Designing a minibinder for ferrous iron transport protein A

A phenylalanine on an accessible beta strand was the landmark of our site on the target, ferrous iron transport protein A. An isoleucine lay two residues along, and nearby was a second nonpolar patch bordered by charged side chains.

The target sequence was: MRRIVLPKDKKVEDCFYIENDKVITLNNLKKNQIAKVLKIDIPSSTLRRRLLDMGLTKNTEVMVVNVAPFGSPITIKLRDYQLSVRKKDLENVIVEVIS

The starting binder, 88 residues long, was: DEEVEEEVKKKLKEALKKRKNLTIYFVIKNKKGNQALFKIEFDYKNKTLDPYFIDFDGKDGRILRLFKRYFRRFFRRILRIFRRLLRQ

Folding the sequences together gives this model.
Amino acid sequence: MRRIVLPKDKKVEDCFYIENDKVITLNNLKKNQIAKVLKIDIPSSTLRRRLLDMGLTKNTEVMVVNVAPFGSPITIKLRDYQLSVRKKDLENVIVEVIS
Amino acid sequence: DEEVEEEVKKKLKEALKKRKNLTIYFVIKNKKGNQALFKIEFDYKNKTLDPYFIDFDGKDGRILRLFKRYFRRFFRRILRIFRRLLRQ
């Protein structure tokens, strides 16, 4: 007869939900979608610093307002302002779609 | 978790067919409000699939270890699917 250790593992059993369909890069966010910034996953410290200085920090909500002809630049709204950013500079900004 | 596995399988099949590299991001959350960010990278040239930890929003290393353990189990299932796709 196997030994059963129940209810004491409740916190371990409850732990985890995995998602991938709403986790995308910011360069793939569609016009009028709203997302929350999760992380800037960029090897280059210069570009990462620029993006952070622009306000693309963890938990910041962003919305794509406009996409120029040919797909770049992209105008994003965050906080109290709008920024025009090259699509390639956003390809490593990881976001979770919330709209 | 079976829905996420099926979505990953579909993406891997498409990347294999189109001969393209692929990066897939995952958020894992617990009921206490913690979350961790992971990714899987598919390299078409080398036919490799590799998992990476990216970020954790908490301070407790023991909780992070549980997130990593959970993702590792999930990745092992994905790796089995990937190996079956390579044999086709």

All structures and binding effects here were model predictions, so experiments might tell a different story.

At the start, the binder's first strand paired with the backbone of target Y17 and E19, while its second helix covered target F16 and I18. Each candidate was made from the best design so far, the parent sequence. I will always mark target residues as such; all others belong to the binder.

1. L37W, in the second strand, was predicted to be an affinity-reducing mutation. The leucine had rested against target L38 and I94, and with tryptophan the binder could not be placed reliably. The large indole probably did not fit the space that leucine had filled.

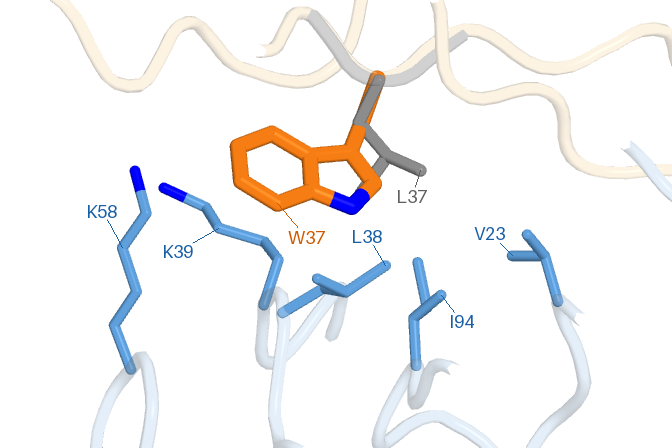
L37W overlaid on the parent pose near target L38 and I94, with the old side chain gray, the new one orange and target residues blue. These views use one predicted model apiece and draw its polar contacts as dashes; some don't hold up in repeat predictions, and the text doesn't count them.

2. D57Q, in a loop, yielded a binder expected to grip the target less firmly than the parent sequence did. The aspartate had only grazed target K58, and the candidate had no dependable pose. Losing a negative charge near that lysine may have mattered, though so faint a contact explained little.

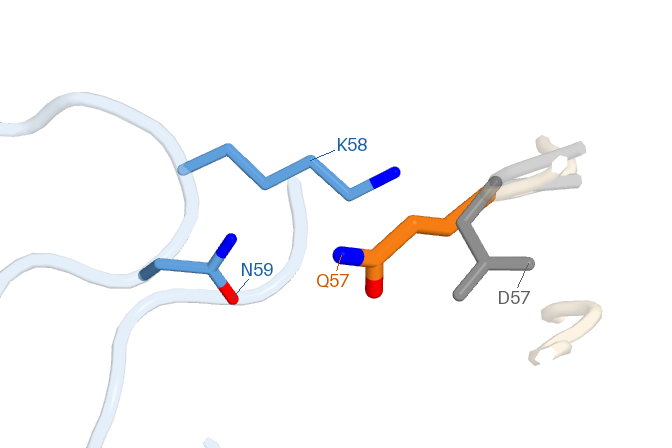
D57Q overlaid on the parent pose, beside target K58 and N59.

3. In silico, V27P with L37F lowered affinity. In the first strand, V27 had made a backbone hydrogen bond with target E19 and touched target V23, while L37 had met target L38 and I94. No convincing complex emerged. Proline lacks an amide hydrogen and suits strand pairing poorly, but the bulkier phenylalanine could also have contributed.

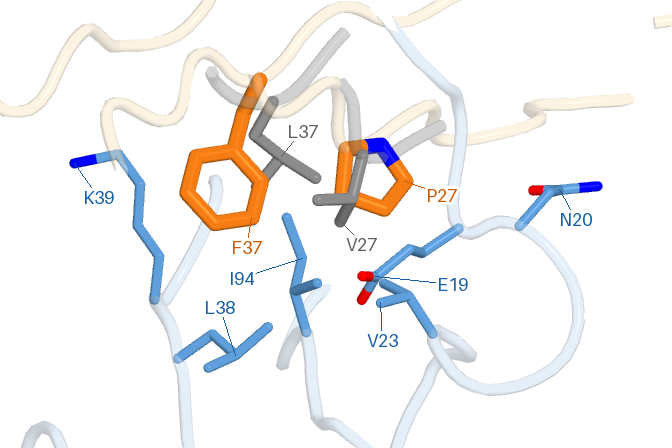
V27P and L37F, with target E19, V23, L38 and I94.

4. Here K11E, in the first helix, kept predicted binding about steady. The lysine had only brushed target N20, and the glutamate made no lasting contact, so the position seemed peripheral in this pose. K29 gained a salt bridge to target E19, but the parent sequence stayed.

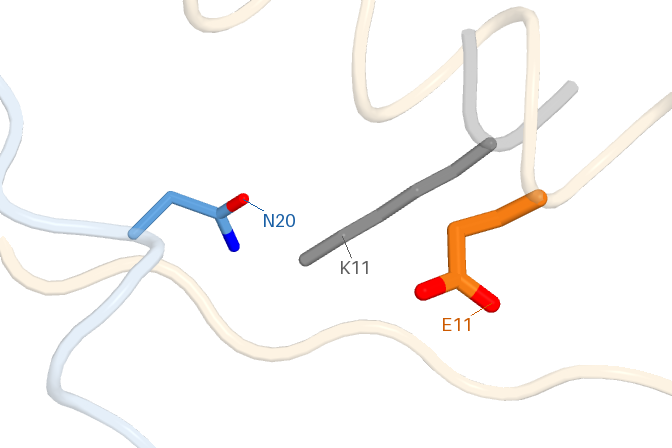
K11E beside target N20.

5. With E7N and K29R present, the binder's modelled hold stayed about the same, although its pose changed. Position 7, in the first helix, went from skimming target N20 to lying against target F16. Position 29, in the first strand, traded backbone pairing with target Y17 for target I18 and N20, and its salt bridge moved from target E96 to E19. The pair was not kept.

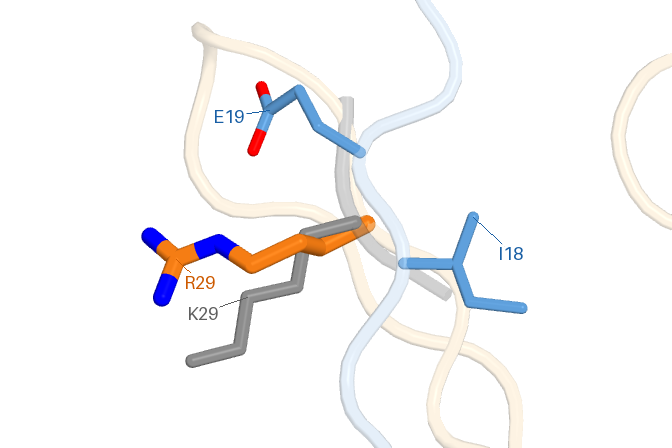
K29R near target I18 and E19, with the old binder overlaid on the new pose.

6. When Y25S, F26E and L66V were introduced, predicted binding was greatly weakened. In the first strand, Y25 had covered target V23, T25 and I94, and F26 had covered target I18 and N20. From the second helix, L66 had reached target F16. No reliable pose remained, plausibly because so much nonpolar surface went at once.

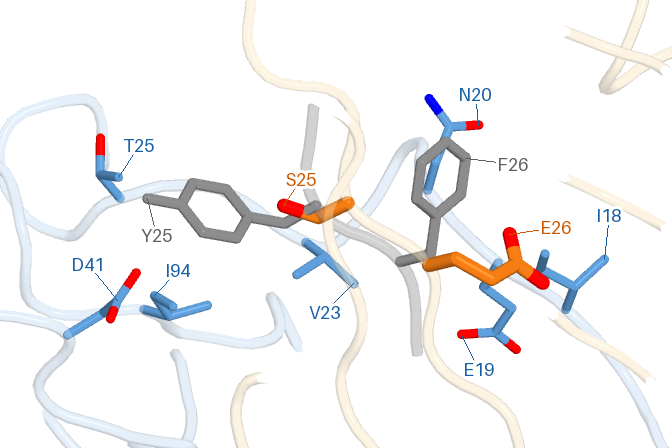
Y25S and F26E overlaid on the parent pose, near target I18, N20, V23 and I94.

7. I24V with K29G, both in the first strand, was computed to be an affinity-reducing change. I24 had hardly reached target N20, whereas K29 had paired with target Y17 and formed a salt bridge to target E96. The candidate's placement was uncertain. Glycine removed that charge and may have loosened the strand, though it was not tested alone.

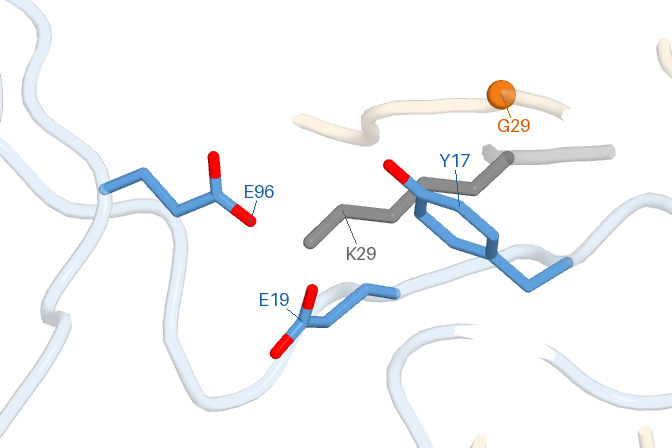
K29G with target Y17, E19 and E96.

8. K31L with K39L gave a binder predicted to grip less firmly. Loop residue K31 had leaned on target Y17, and the binder's K39, in the second strand, had formed a salt bridge with target D41. Leucine could not replace that charge pairing, but with two mutations and no trustworthy pose, the cause stayed open.

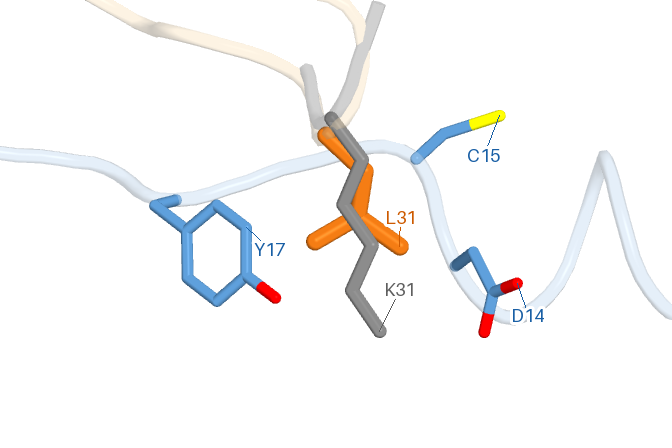
K31L overlaid on the parent pose, near target D14, C15 and Y17.

9. In silico, I54L, in the third strand, raised affinity greatly. Isoleucine had contacted target K39; leucine reached both target K39 and D41. Elsewhere, K11 gained a hydrogen bond to target N20, and K29 and R69 gained salt bridges to target E19 and D9, respectively, while D55 let go of target K39. Moving the side chain's branch point apparently let the interface settle better. This became the parent sequence.

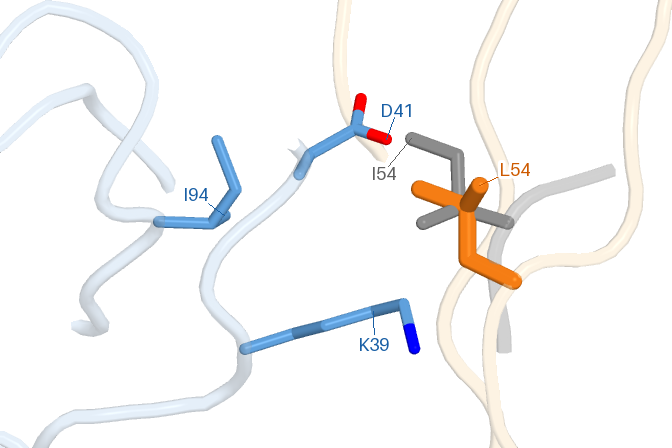
I54L with target K39, D41 and I94.

10. Here K29R with F74Y raised predicted binding, and both were carried forward. R29 kept the backbone bond to target Y17 and the salt bridge to target E96, but not the bridge to target E19. In the second helix, Y74 sat on target I18 as phenylalanine had. Y25 gained contact with target T25, and R69 lost its bridge to target D9. These small shifts did not clearly explain the gain or single out either mutation.

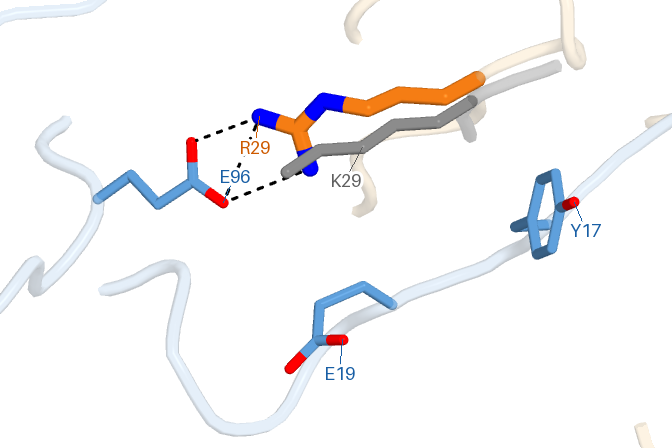
K29R with target Y17, E19 and E96.

11. With Y25F, I28K and Y70E present, the modelled hold loosened sharply, and no credible pose was found. Y25F removed the hydroxyl from a tyrosine that by now hydrogen-bonded to target D41. I28, in the first strand, and Y70, in the second helix, had both covered target F16 and I18. Placing charges against that greasy pair was probably costly.

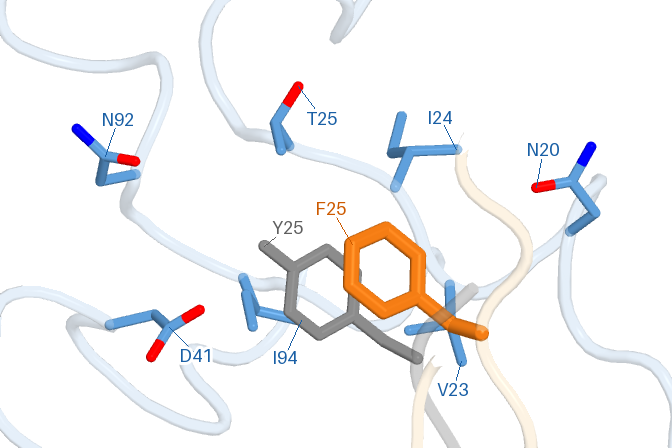
Y25F with target V23, T25, D41 and I94.

12. When D1S was introduced at the amino terminus, predicted binding was left essentially unchanged. Both residues merely grazed target I18. Y25 and L54 lost their contacts with target D41 at no evident cost, and the parent sequence stayed.

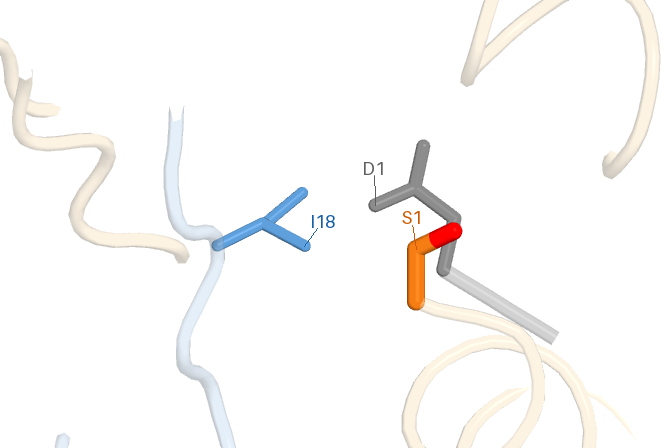
D1S beside target I18.

13. Y25D was predicted to be a strongly affinity-reducing mutation. The tyrosine had spread across target V23, T25 and I94 and hydrogen-bonded to target D41; with aspartate, the binder found no settled position. This single mutation suggested that a short, negative side chain was a poor match for a nonpolar patch beside another acid.

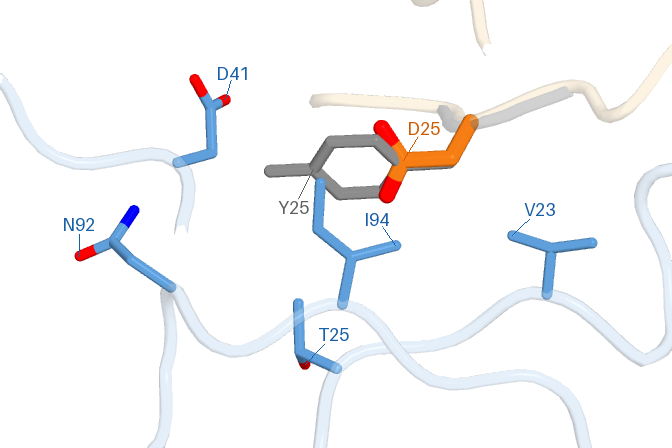
Y25D overlaid on the parent pose, near target V23, T25, D41 and I94.

14. E7I, D55E and F67G yielded a binder expected to grip far less firmly. I7 met target D21, where glutamate had skimmed target N20. In the third strand, E55 kept the salt bridge to target K58 and added one to target K39. In the second helix, however, G67 scarcely reached target F16, which the ring had covered. Lost packing and a more flexible helix may have outweighed the new salt bridges, here and elsewhere.

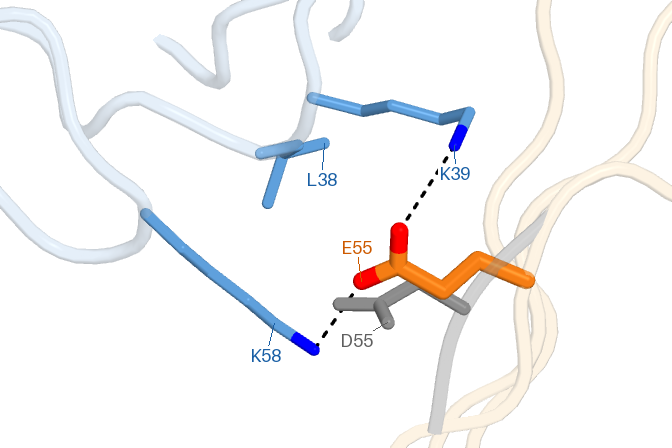
D55E with target L38, K39 and K58.

15. In silico, L37N lowered affinity steeply. Leucine had nestled against target L38, K39 and I94, whereas asparagine only brushed the first two, and L54 lost touch with target D41. Taken with the tryptophan result, this suggested that position 37 needed both nonpolar character and moderate size.

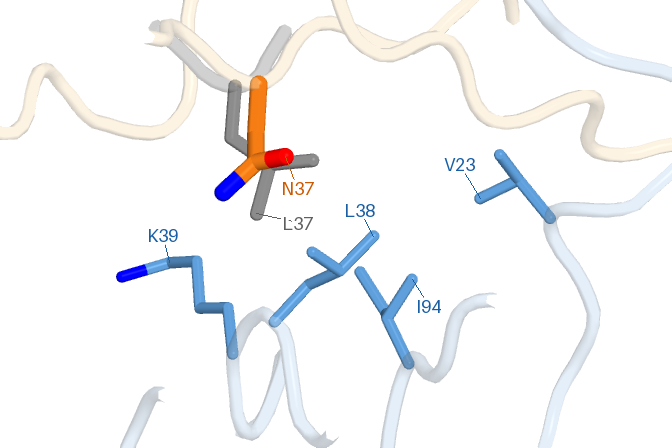
L37N with target V23, L38, K39 and I94.

16. Here D1S, I24E and I28V together raised predicted binding greatly, giving the next parent sequence. S1 remained at the fringe of target I18. E24 hydrogen-bonded to target N20, which isoleucine had hardly reached, and the smaller V28 still covered target F16 and I18. F71 gained contact with target I18, and K11 a salt bridge to target D21. Since D1S alone had been neutral, the gain probably came from the new polar bond, a closer fit around valine, or both.

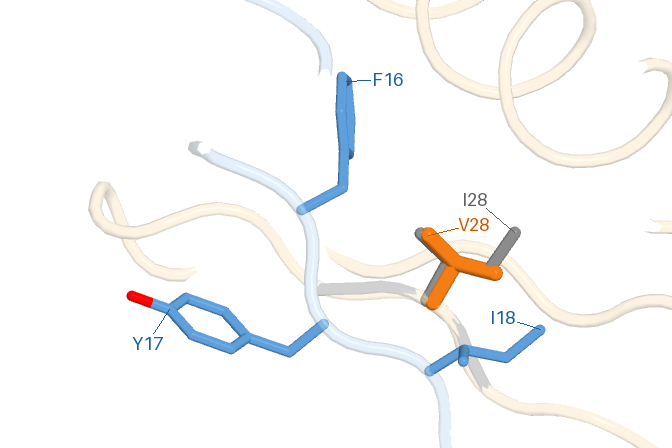
I28V with target F16, Y17 and I18.

17. With V8Q, E24T and L54R present, the computed hold loosened severely. Position 8, in the first helix, lost its faint contact with target N20, and both T24 and K11 were left without their hydrogen bonds to it. R54 replaced leucine's packing with a backbone hydrogen bond to target K39 and a salt bridge to target D41. Those additions apparently could not offset the losses.

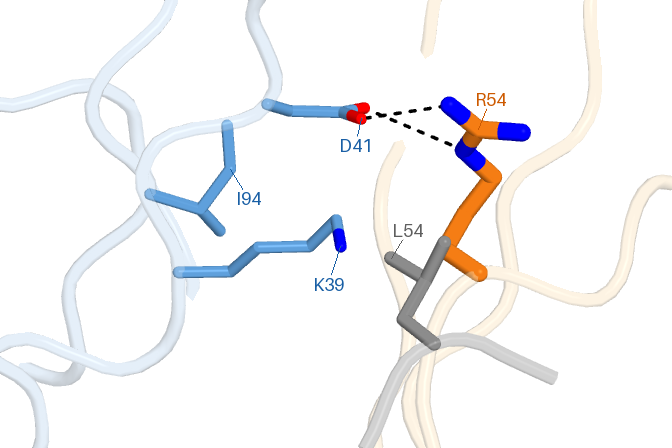
L54R with target K39, D41 and I94.

18. When Y25L, F26L and K39L were introduced, predicted binding was much weakened, and the pose became uncertain. Y25 had covered target V23 and I94, and F26 had covered target I18 and N20. Y25 and the binder's K39 had also both bonded to target D41. Leucine offered neither flat rings nor polar groups, so greasiness alone seemed insufficient across these positions.

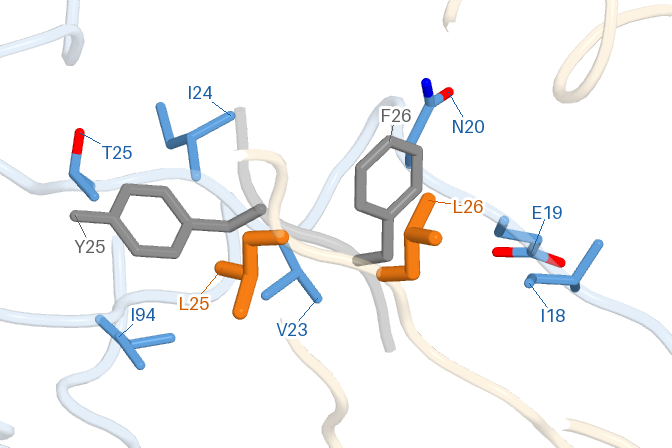
Y25L and F26L with target I18, N20, V23 and I94.

19. S1D with E7N was predicted to be an affinity-neutral change, and was not kept. Position 1 still only grazed target I18. E7 had bonded to the backbone of target D21 while sitting near its negative charge; N7 bonded to target N20 instead. Relief of that repulsion may have been balanced by K11 losing its bonds to target N20 and D21.

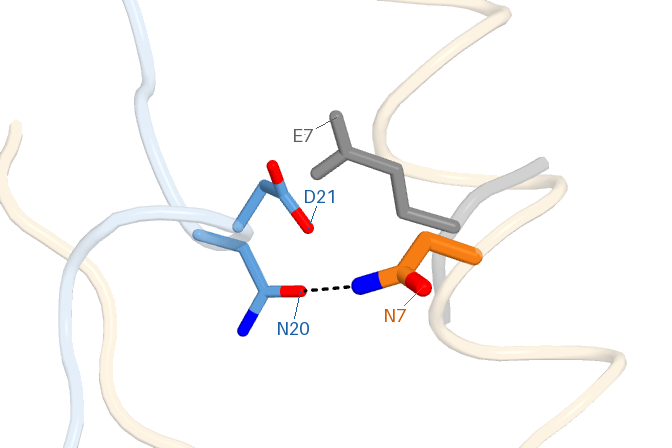
E7N with target N20 and D21.

The best design overall was candidate 16, which carried D1S, I24E, I28V, K29R, I54L and F74Y. It was predicted to bind far better than the starting design, with a confidently modelled interface.

Its sequence was: SEEVEEEVKKKLKEALKKRKNLTEYFVVRNKKGNQALFKIEFDYKNKTLDPYFLDFDGKDGRILRLFKRYFRRYFRRILRIFRRLLRQ

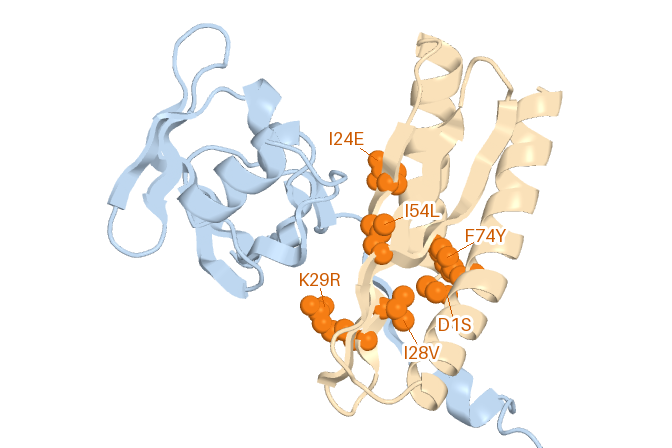
The final complex, with the target pale blue, the binder pale orange and side chains that differ from the start as orange spheres.

So what did this target want? The predictions favored a binder strand paired through V27 and R29 with target E19 and Y17. They favored nonpolar cover for target F16 and I18, supplied by F26, a compact V28 and the helix aromatics at 67, 70, 71 and 74. On the second patch, they favored tyrosine at 25, reaching target V23, I94 and D41, and leucines at 37 and 54, the three choices best supported by single mutations.

Around that core, the favored design had polar partners: E24 and K11 for target N20, R29 for target E96, the binder's K39 for target D41, and D55 for target K58. The predictions argued against a bulky or polar residue at 37 and an acid at 25. Less directly, through combined mutations, they argued against proline or glycine in the pairing strand, charges against target F16 and I18, and giving up nonpolar packing for extra salt bridges.